# Engineering a nanobody against a PTS EIIB domain

The target is a PTS EIIB type-1 domain-containing protein from Helcococcus, and the sequence used may represent just one domain. The binder is a 126-residue nanobody. All structures and binding effects described here are computed rather than measured.

Target sequence: MFFELFGRKSIIEKINIADLVSSLGGKENILSHEICSSRIRITILKSSDFNEQMLKKCNLPGYSLPEDNKVHLIIGPDVSKFYEKLKCYI

Starting nanobody: QVQLVESGGGLVQAGDSLRLSCAASGRTFDSRIMGWFRQALGKEREFVAVINLSSGSTYYTDSVKGRFTISRDNAKNTVYLQMNSLKPEDTAVYYCAREKVERVGGEVIYTNDFYWGQGTQVTVSS

Co-folded model of the target and the binder:
């Protein structure tokens, strides 16, 4: 069921951060994280533990995958507020 | 912009086969995902099948597994939906969909949004 929530507009306050962290393979799979502009750059340990379908179901504004072990989360103008919440789970 | 043109719909009897085509044009070179959705009268649009154009990986909703096959012709920017053993429950307008992808500078951004075709009617009589 890859597209169960397909077509929903992103509402950053409604994103389930626990599910987001799980999509990245859990907090132990997150090697580094940093805020950059309106984005959060994540480096993960095992790319095989990354679940892109679960990431899509989180309904982020967008994301990019510049390398197998790198996931860049596109958040927008509230990135600092979101990042403070994210850090509580990692 | 991306344009999607569906074809191949029609009226058939239960048990028949039908093949839908979707030709994509416009700015498509970064997009990985293309597929089919359908909308029956009085219902919400639902997922049917998708294909990753780079890897060839496919995924289907449960009600069509084993009966429908999605395929691609990358040279023609076209995807197909082979629909076998059609049932009256398959009656719907079938929409082609293509992943909306943004390129900002050299970075490719994947989104949860799609470009949509205008749809092609499939009617399966009992």

The target site spans helical residues Glu52, Gln53 and Lys56, strand residues Arg39, Gly62, Tyr63, Ser64 and Ile74, and loop residues Phe50, Asn51, Asn59, Leu60 and Leu65. Numbering runs sequentially along each chain, without an antibody scheme, and all mutations are in the nanobody. The starting design, which has no reliably modelled binding mode, is the first lead.

## 1. I109V and N112D

Together, these CDR3 mutations are predicted to weaken binding. One shortens a hydrophobic side chain and the other makes an amide acidic. Neither design docks convincingly, so contacts cannot explain the difference.

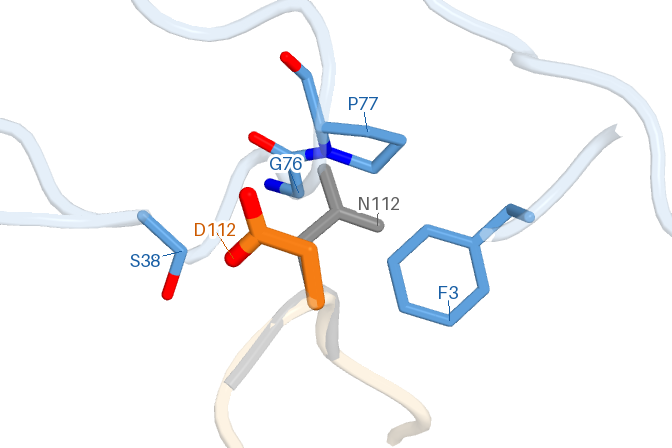
N112D, with the old binder overlaid on the new pose, near Phe3, Ser38, Gly76 and Pro77 (old side chain gray, new orange, target blue). Only one of the repeated predictions is pictured each time, with dashes for its possible hydrogen bonds; only those that persist from model to model count as bonds in the text.

## 2. E107L

With E107L, predicted affinity is lower. CDR3 loses a negative charge, but both poses are too uncertain to show a cause, and the starting design remains the current lead.

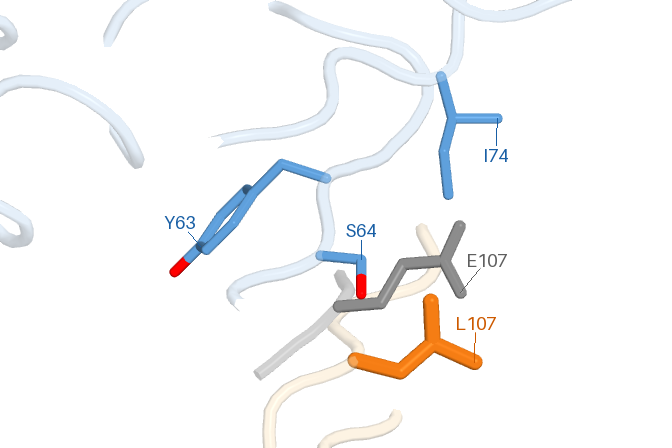
E107L near target Tyr63, Ser64 and Ile74, with the old binder overlaid on the new pose.

## 3. N112S

N112S is predicted to improve binding. A well-defined complex appears, in which Ser112 hydrogen-bonds to the backbone of target Lys56 and rests against Asn59. Its short side chain probably lets the hydroxyl reach the backbone without crowding. This variant becomes the current lead.

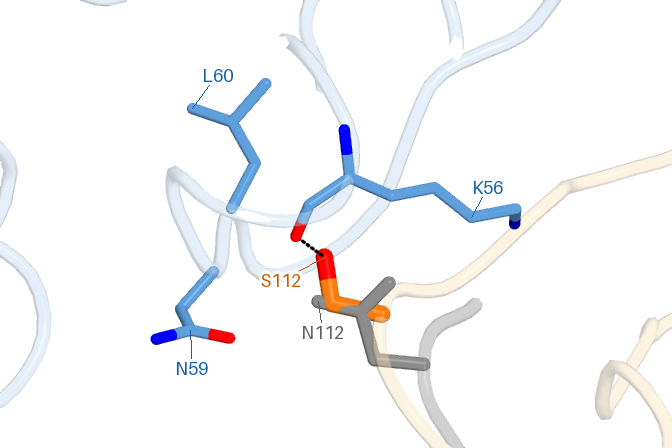
N112S beside target Lys56, Asn59 and Leu60.

## 4. R32N, I109H and T111E

This combination is predicted to weaken binding greatly, and the pose becomes uncertain. In the current lead, Arg32 of CDR1 forms a salt bridge with target Glu52, although it also lies near the like-charged Lys56. Ile109 contacts target Ile74, and the Thr111 backbone hydrogen-bonds to Lys56. Losing the salt bridge or making the hydrophobic contact more polar could each be costly.

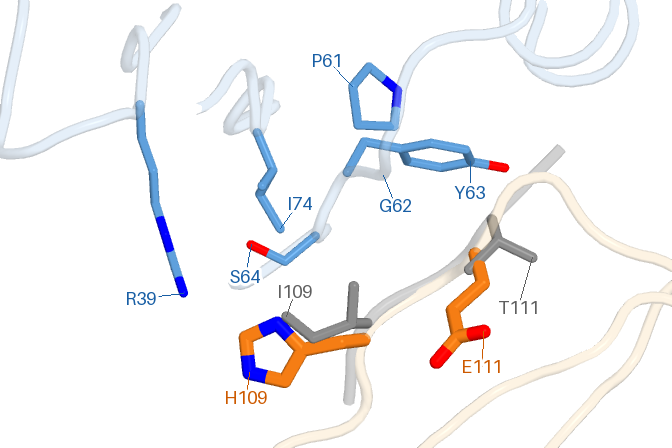
I109H and T111E overlaid on the earlier pose, near target Arg39, Tyr63, Ser64 and Ile74.

## 5. I33L and E99Q

Predicted affinity falls with this pair, and the variant has no dependable pose. In the current lead, Ile33 only grazes target Lys56, while Glu99 forms a salt bridge with it but sits near the negative Glu52. Glutamine removes both attraction and repulsion, and the attraction may matter more.

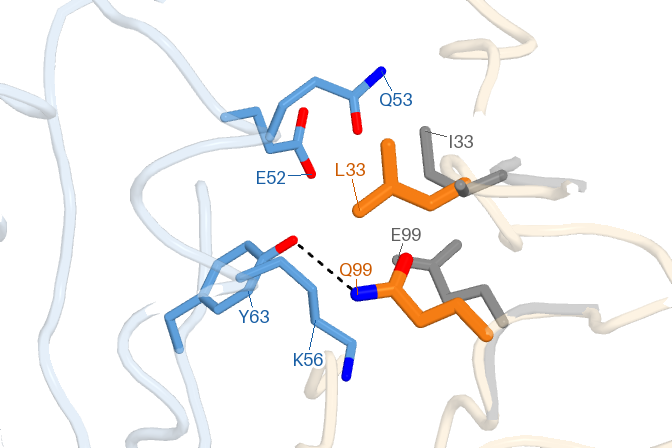
I33L and E99Q with target Glu52, Gln53, Lys56 and Tyr63.

## 6. I33L, E99Q and F114D

These mutations are predicted to strengthen binding greatly. Phe114 hardly reached target Lys56, whereas Asp114 forms a salt bridge with it. Leu33 now lies against Glu52 and Lys56, and Gln99 keeps its Lys56 contact while hydrogen-bonding to Tyr63.

Elsewhere, the binder's Arg32 gains contact with Glu52 and Leu65 and escapes its unfavorable proximity to Lys56. Framework Phe47 meets target Gln53, while the Thr111 backbone hydrogen bond is lost.

Only F114D separates this variant from variant 5, so it makes the difference in this background. It plausibly restores an acidic partner for Lys56 without the repulsion from Glu52. All three mutations pass into the current lead.

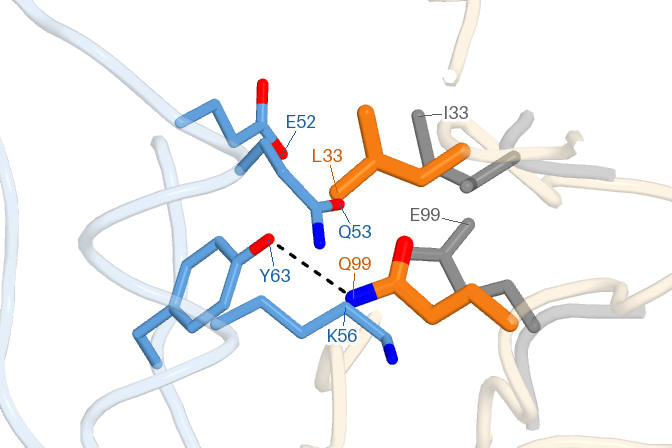
I33L and E99Q in this variant, with target Glu52, Gln53, Lys56 and Tyr63.

## 7. V50I, Y59K and S112D

Predicted affinity is much lower for this variant, which cannot be placed reliably. In the current lead, Val50 of CDR2 touches target Gln53, and Tyr59 covers Asn51 and Gln53. Ser112 hydrogen-bonds to the backbone of both Lys56 and Leu60. Aspartate cannot donate a hydrogen bond as serine does, and lysine lacks tyrosine's flat ring, but their effects are not separable.

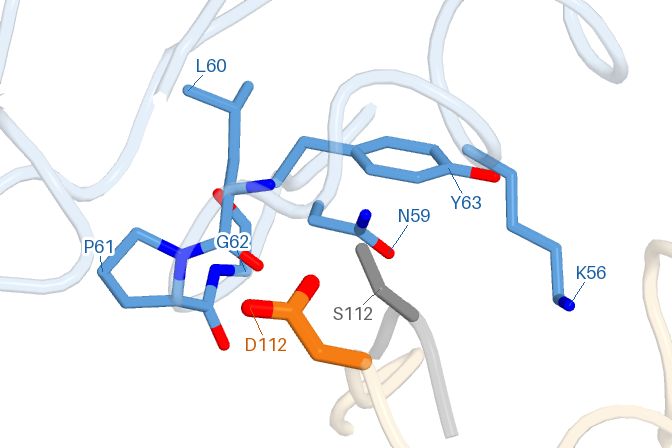
S112D overlaid on the earlier pose, near target Lys56, Asn59, Leu60 and Pro61.

## 8. Y59F and S112P

The pair is predicted to impair binding severely, leaving no clear binding mode. Phenylalanine keeps the ring that met target Asn51 and Gln53 but drops its hydroxyl. Proline removes both the hydroxyl and the backbone NH at position 112, making it the likelier culprit, though this is unproven.

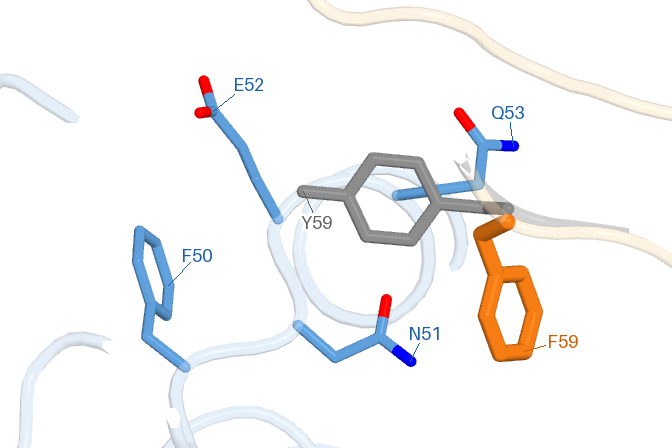
Y59F overlaid on the earlier pose, near target Phe50, Asn51, Glu52 and Gln53.

## 9. S55T and D113E

These conservative mutations are predicted to strengthen binding. Position 55 in CDR2 makes no consistent target contact before or after, and either acid at 113 only brushes target Lys56. The contacts do not explain the gain. Both mutations join the current lead.

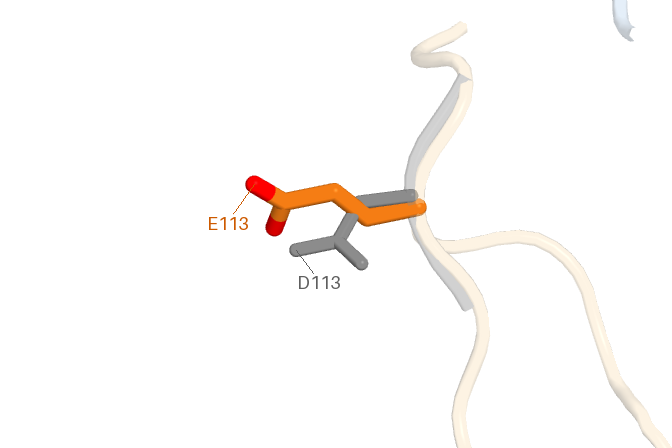
D113E, with no target residue close enough to be drawn.

## 10. R32H, I109V and D114L

Predicted affinity drops sharply, and confidence in the pose is lost. The variant removes the charges behind two salt bridges, from Arg32 to target Glu52 and from Asp114 to target Lys56. It also shortens the side chain facing Ile74. The lost charge pairs are a likely cause, although no mutation is isolated.

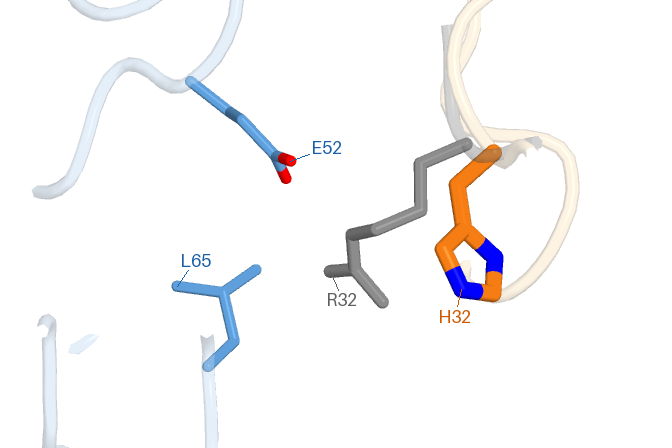
R32H overlaid on the earlier pose, near target Glu52 and Leu65.

## 11. Q99Y and E113Y

Introducing these tyrosines is predicted to weaken binding substantially, with no convincing complex. Gln99 had fitted against target Lys56 and hydrogen-bonded to Tyr63, where a bulky ring may not fit. Glu113 made little contact, but replacing it removes negative charge near Lys56.

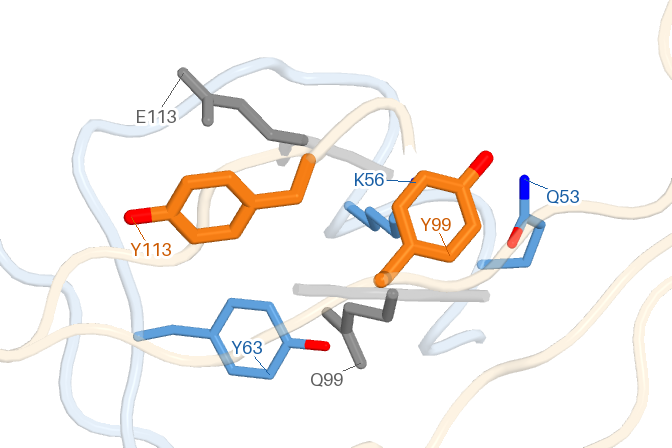
Q99Y and E113Y overlaid on the earlier pose, near target Gln53, Lys56 and Tyr63.

## 12. S112L

S112L alone is predicted to impair binding severely, and docking becomes unreliable. Leucine is larger and has no hydroxyl to offer the backbone of target Lys56 and Leu60. Together with variant 3, this suggests a need for a very small hydrogen-bond donor.

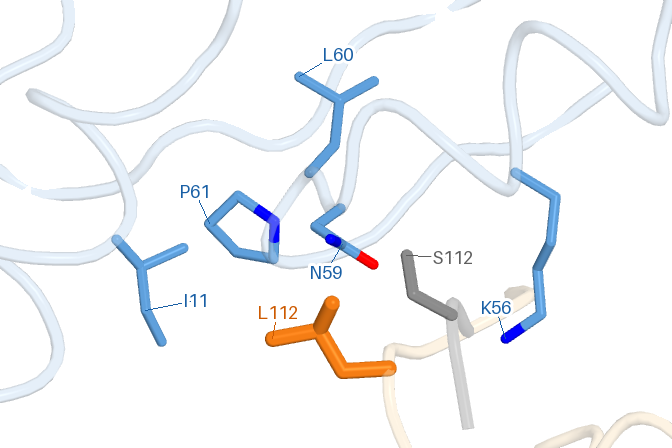
S112L with target Ile11, Lys56, Asn59, Leu60 and Pro61.

## 13. L33P

With L33P, predicted affinity is far lower and the pose is unresolved. Leu33 had nestled against target Glu52 and Lys56. Proline has less reach and constrains the backbone, so it may both sacrifice these contacts and displace the neighboring Arg32.

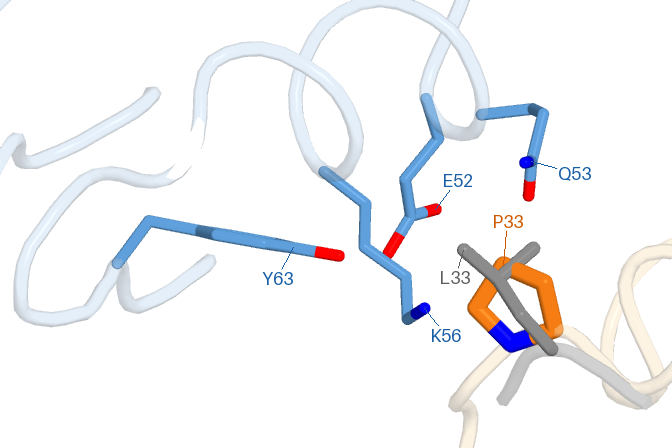
L33P overlaid on the earlier pose, near target Glu52, Gln53, Lys56 and Tyr63.

## 14. Y59H, I109M and Y110S

This set is predicted to weaken binding greatly, and no trustworthy pose emerges. Tyr110 had lain across target Tyr63, Ser64 and Leu65, with a backbone-to-backbone hydrogen bond to Tyr63. Serine could keep that bond but not the ring's broad contact. The other mutations alter the side chains facing Asn51, Gln53 and Ile74, and may share responsibility.

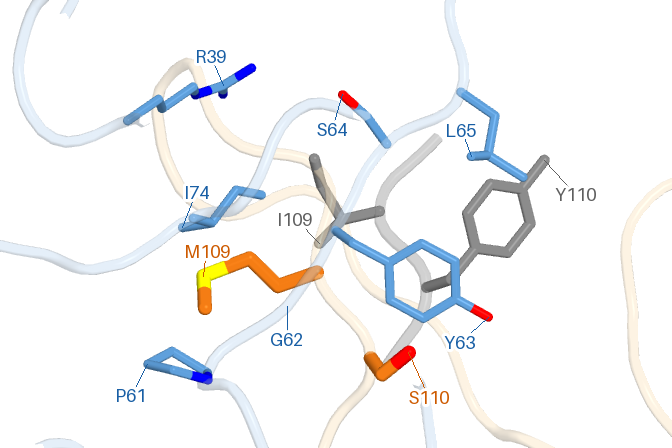
Y110S and I109M overlaid on the earlier pose, near target Tyr63, Ser64, Leu65 and Ile74.

## 15. L33Y, Y110R and D114G

Predicted affinity is much lower with these mutations, and the binding mode is uncertain. Tyrosine adds bulk where Leu33 met target Glu52 and Lys56, arginine replaces the ring lying across Tyr63 to Leu65, and glycine cannot form the Lys56 salt bridge. Any of these could contribute.

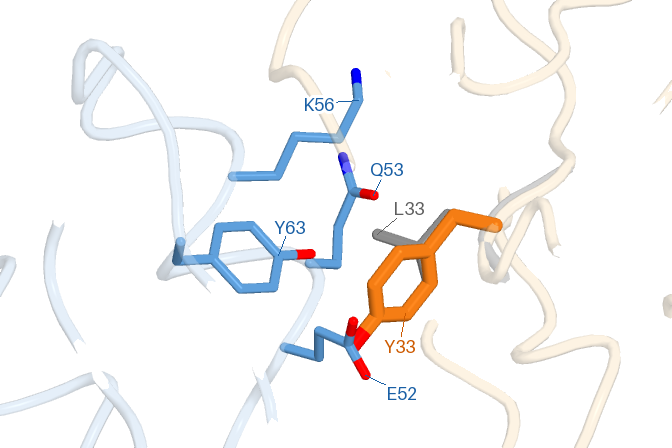
L33Y overlaid on the earlier pose, near target Glu52, Gln53, Lys56 and Tyr63.

## 16. Y59K and S112I

The two mutations are predicted to impair binding strongly, again without a well-defined complex. The ring against target Asn51 and Gln53 is lost, as is the hydroxyl beside Lys56 and Leu60. The result resembles S112L, so isoleucine might suffice to explain it.

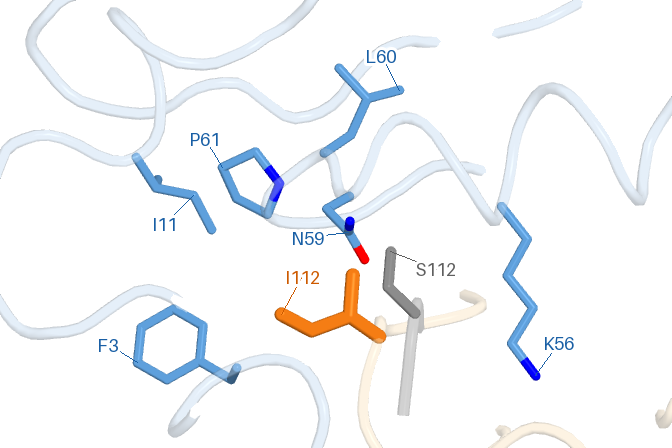
S112I with target Lys56, Asn59, Leu60 and Pro61 among the surrounding residues.

## The resulting design

Variant 9 is the best overall, carrying I33L, S55T, E99Q, N112S, D113E and F114D. Its interface is modelled with confidence, and its predicted affinity is far higher than that of the starting design.

Final nanobody: QVQLVESGGGLVQAGDSLRLSCAASGRTFDSRLMGWFRQALGKEREFVAVINLSTGSTYYTDSVKGRFTISRDNAKNTVYLQMNSLKPEDTAVYYCARQKVERVGGEVIYTSEDYWGQGTQVTVSS

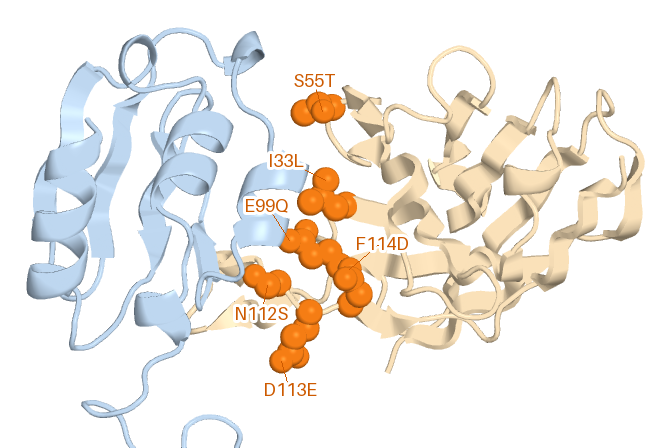
The final complex, with the target pale blue, the binder pale orange and side chains that differ from the start as orange spheres.

## What the target wants from a binder

The predictions favor complementary charges at the target's helix: binder Arg32 for Glu52 and Asp114 for Lys56. Leu33 contacts both helical residues, while neutral Gln99 meets Lys56 and hydrogen-bonds to Tyr63. At position 112, they favor serine, small enough to approach the backbone of Lys56 and Leu60.

Along the target's strands, the modelled interface uses aromatic Tyr110 across Tyr63 to Leu65 and hydrophobic Ile109 against Ile74. Glu107 forms a salt bridge with Arg39 and a hydrogen bond with Ser64. Back at the helix, binder Phe47, Val50 and Tyr59 gather around Gln53, and Asn52 hydrogen-bonds to Glu52. Most of these roles rest on modelled contacts and combined mutations rather than isolated tests.

The predictions argue against bulky hydrophobic residues at 112, proline at 33, and leaving Lys56 without an acidic partner. They also disfavor combinations that remove the charge at 32 or the tyrosines at 59 and 110.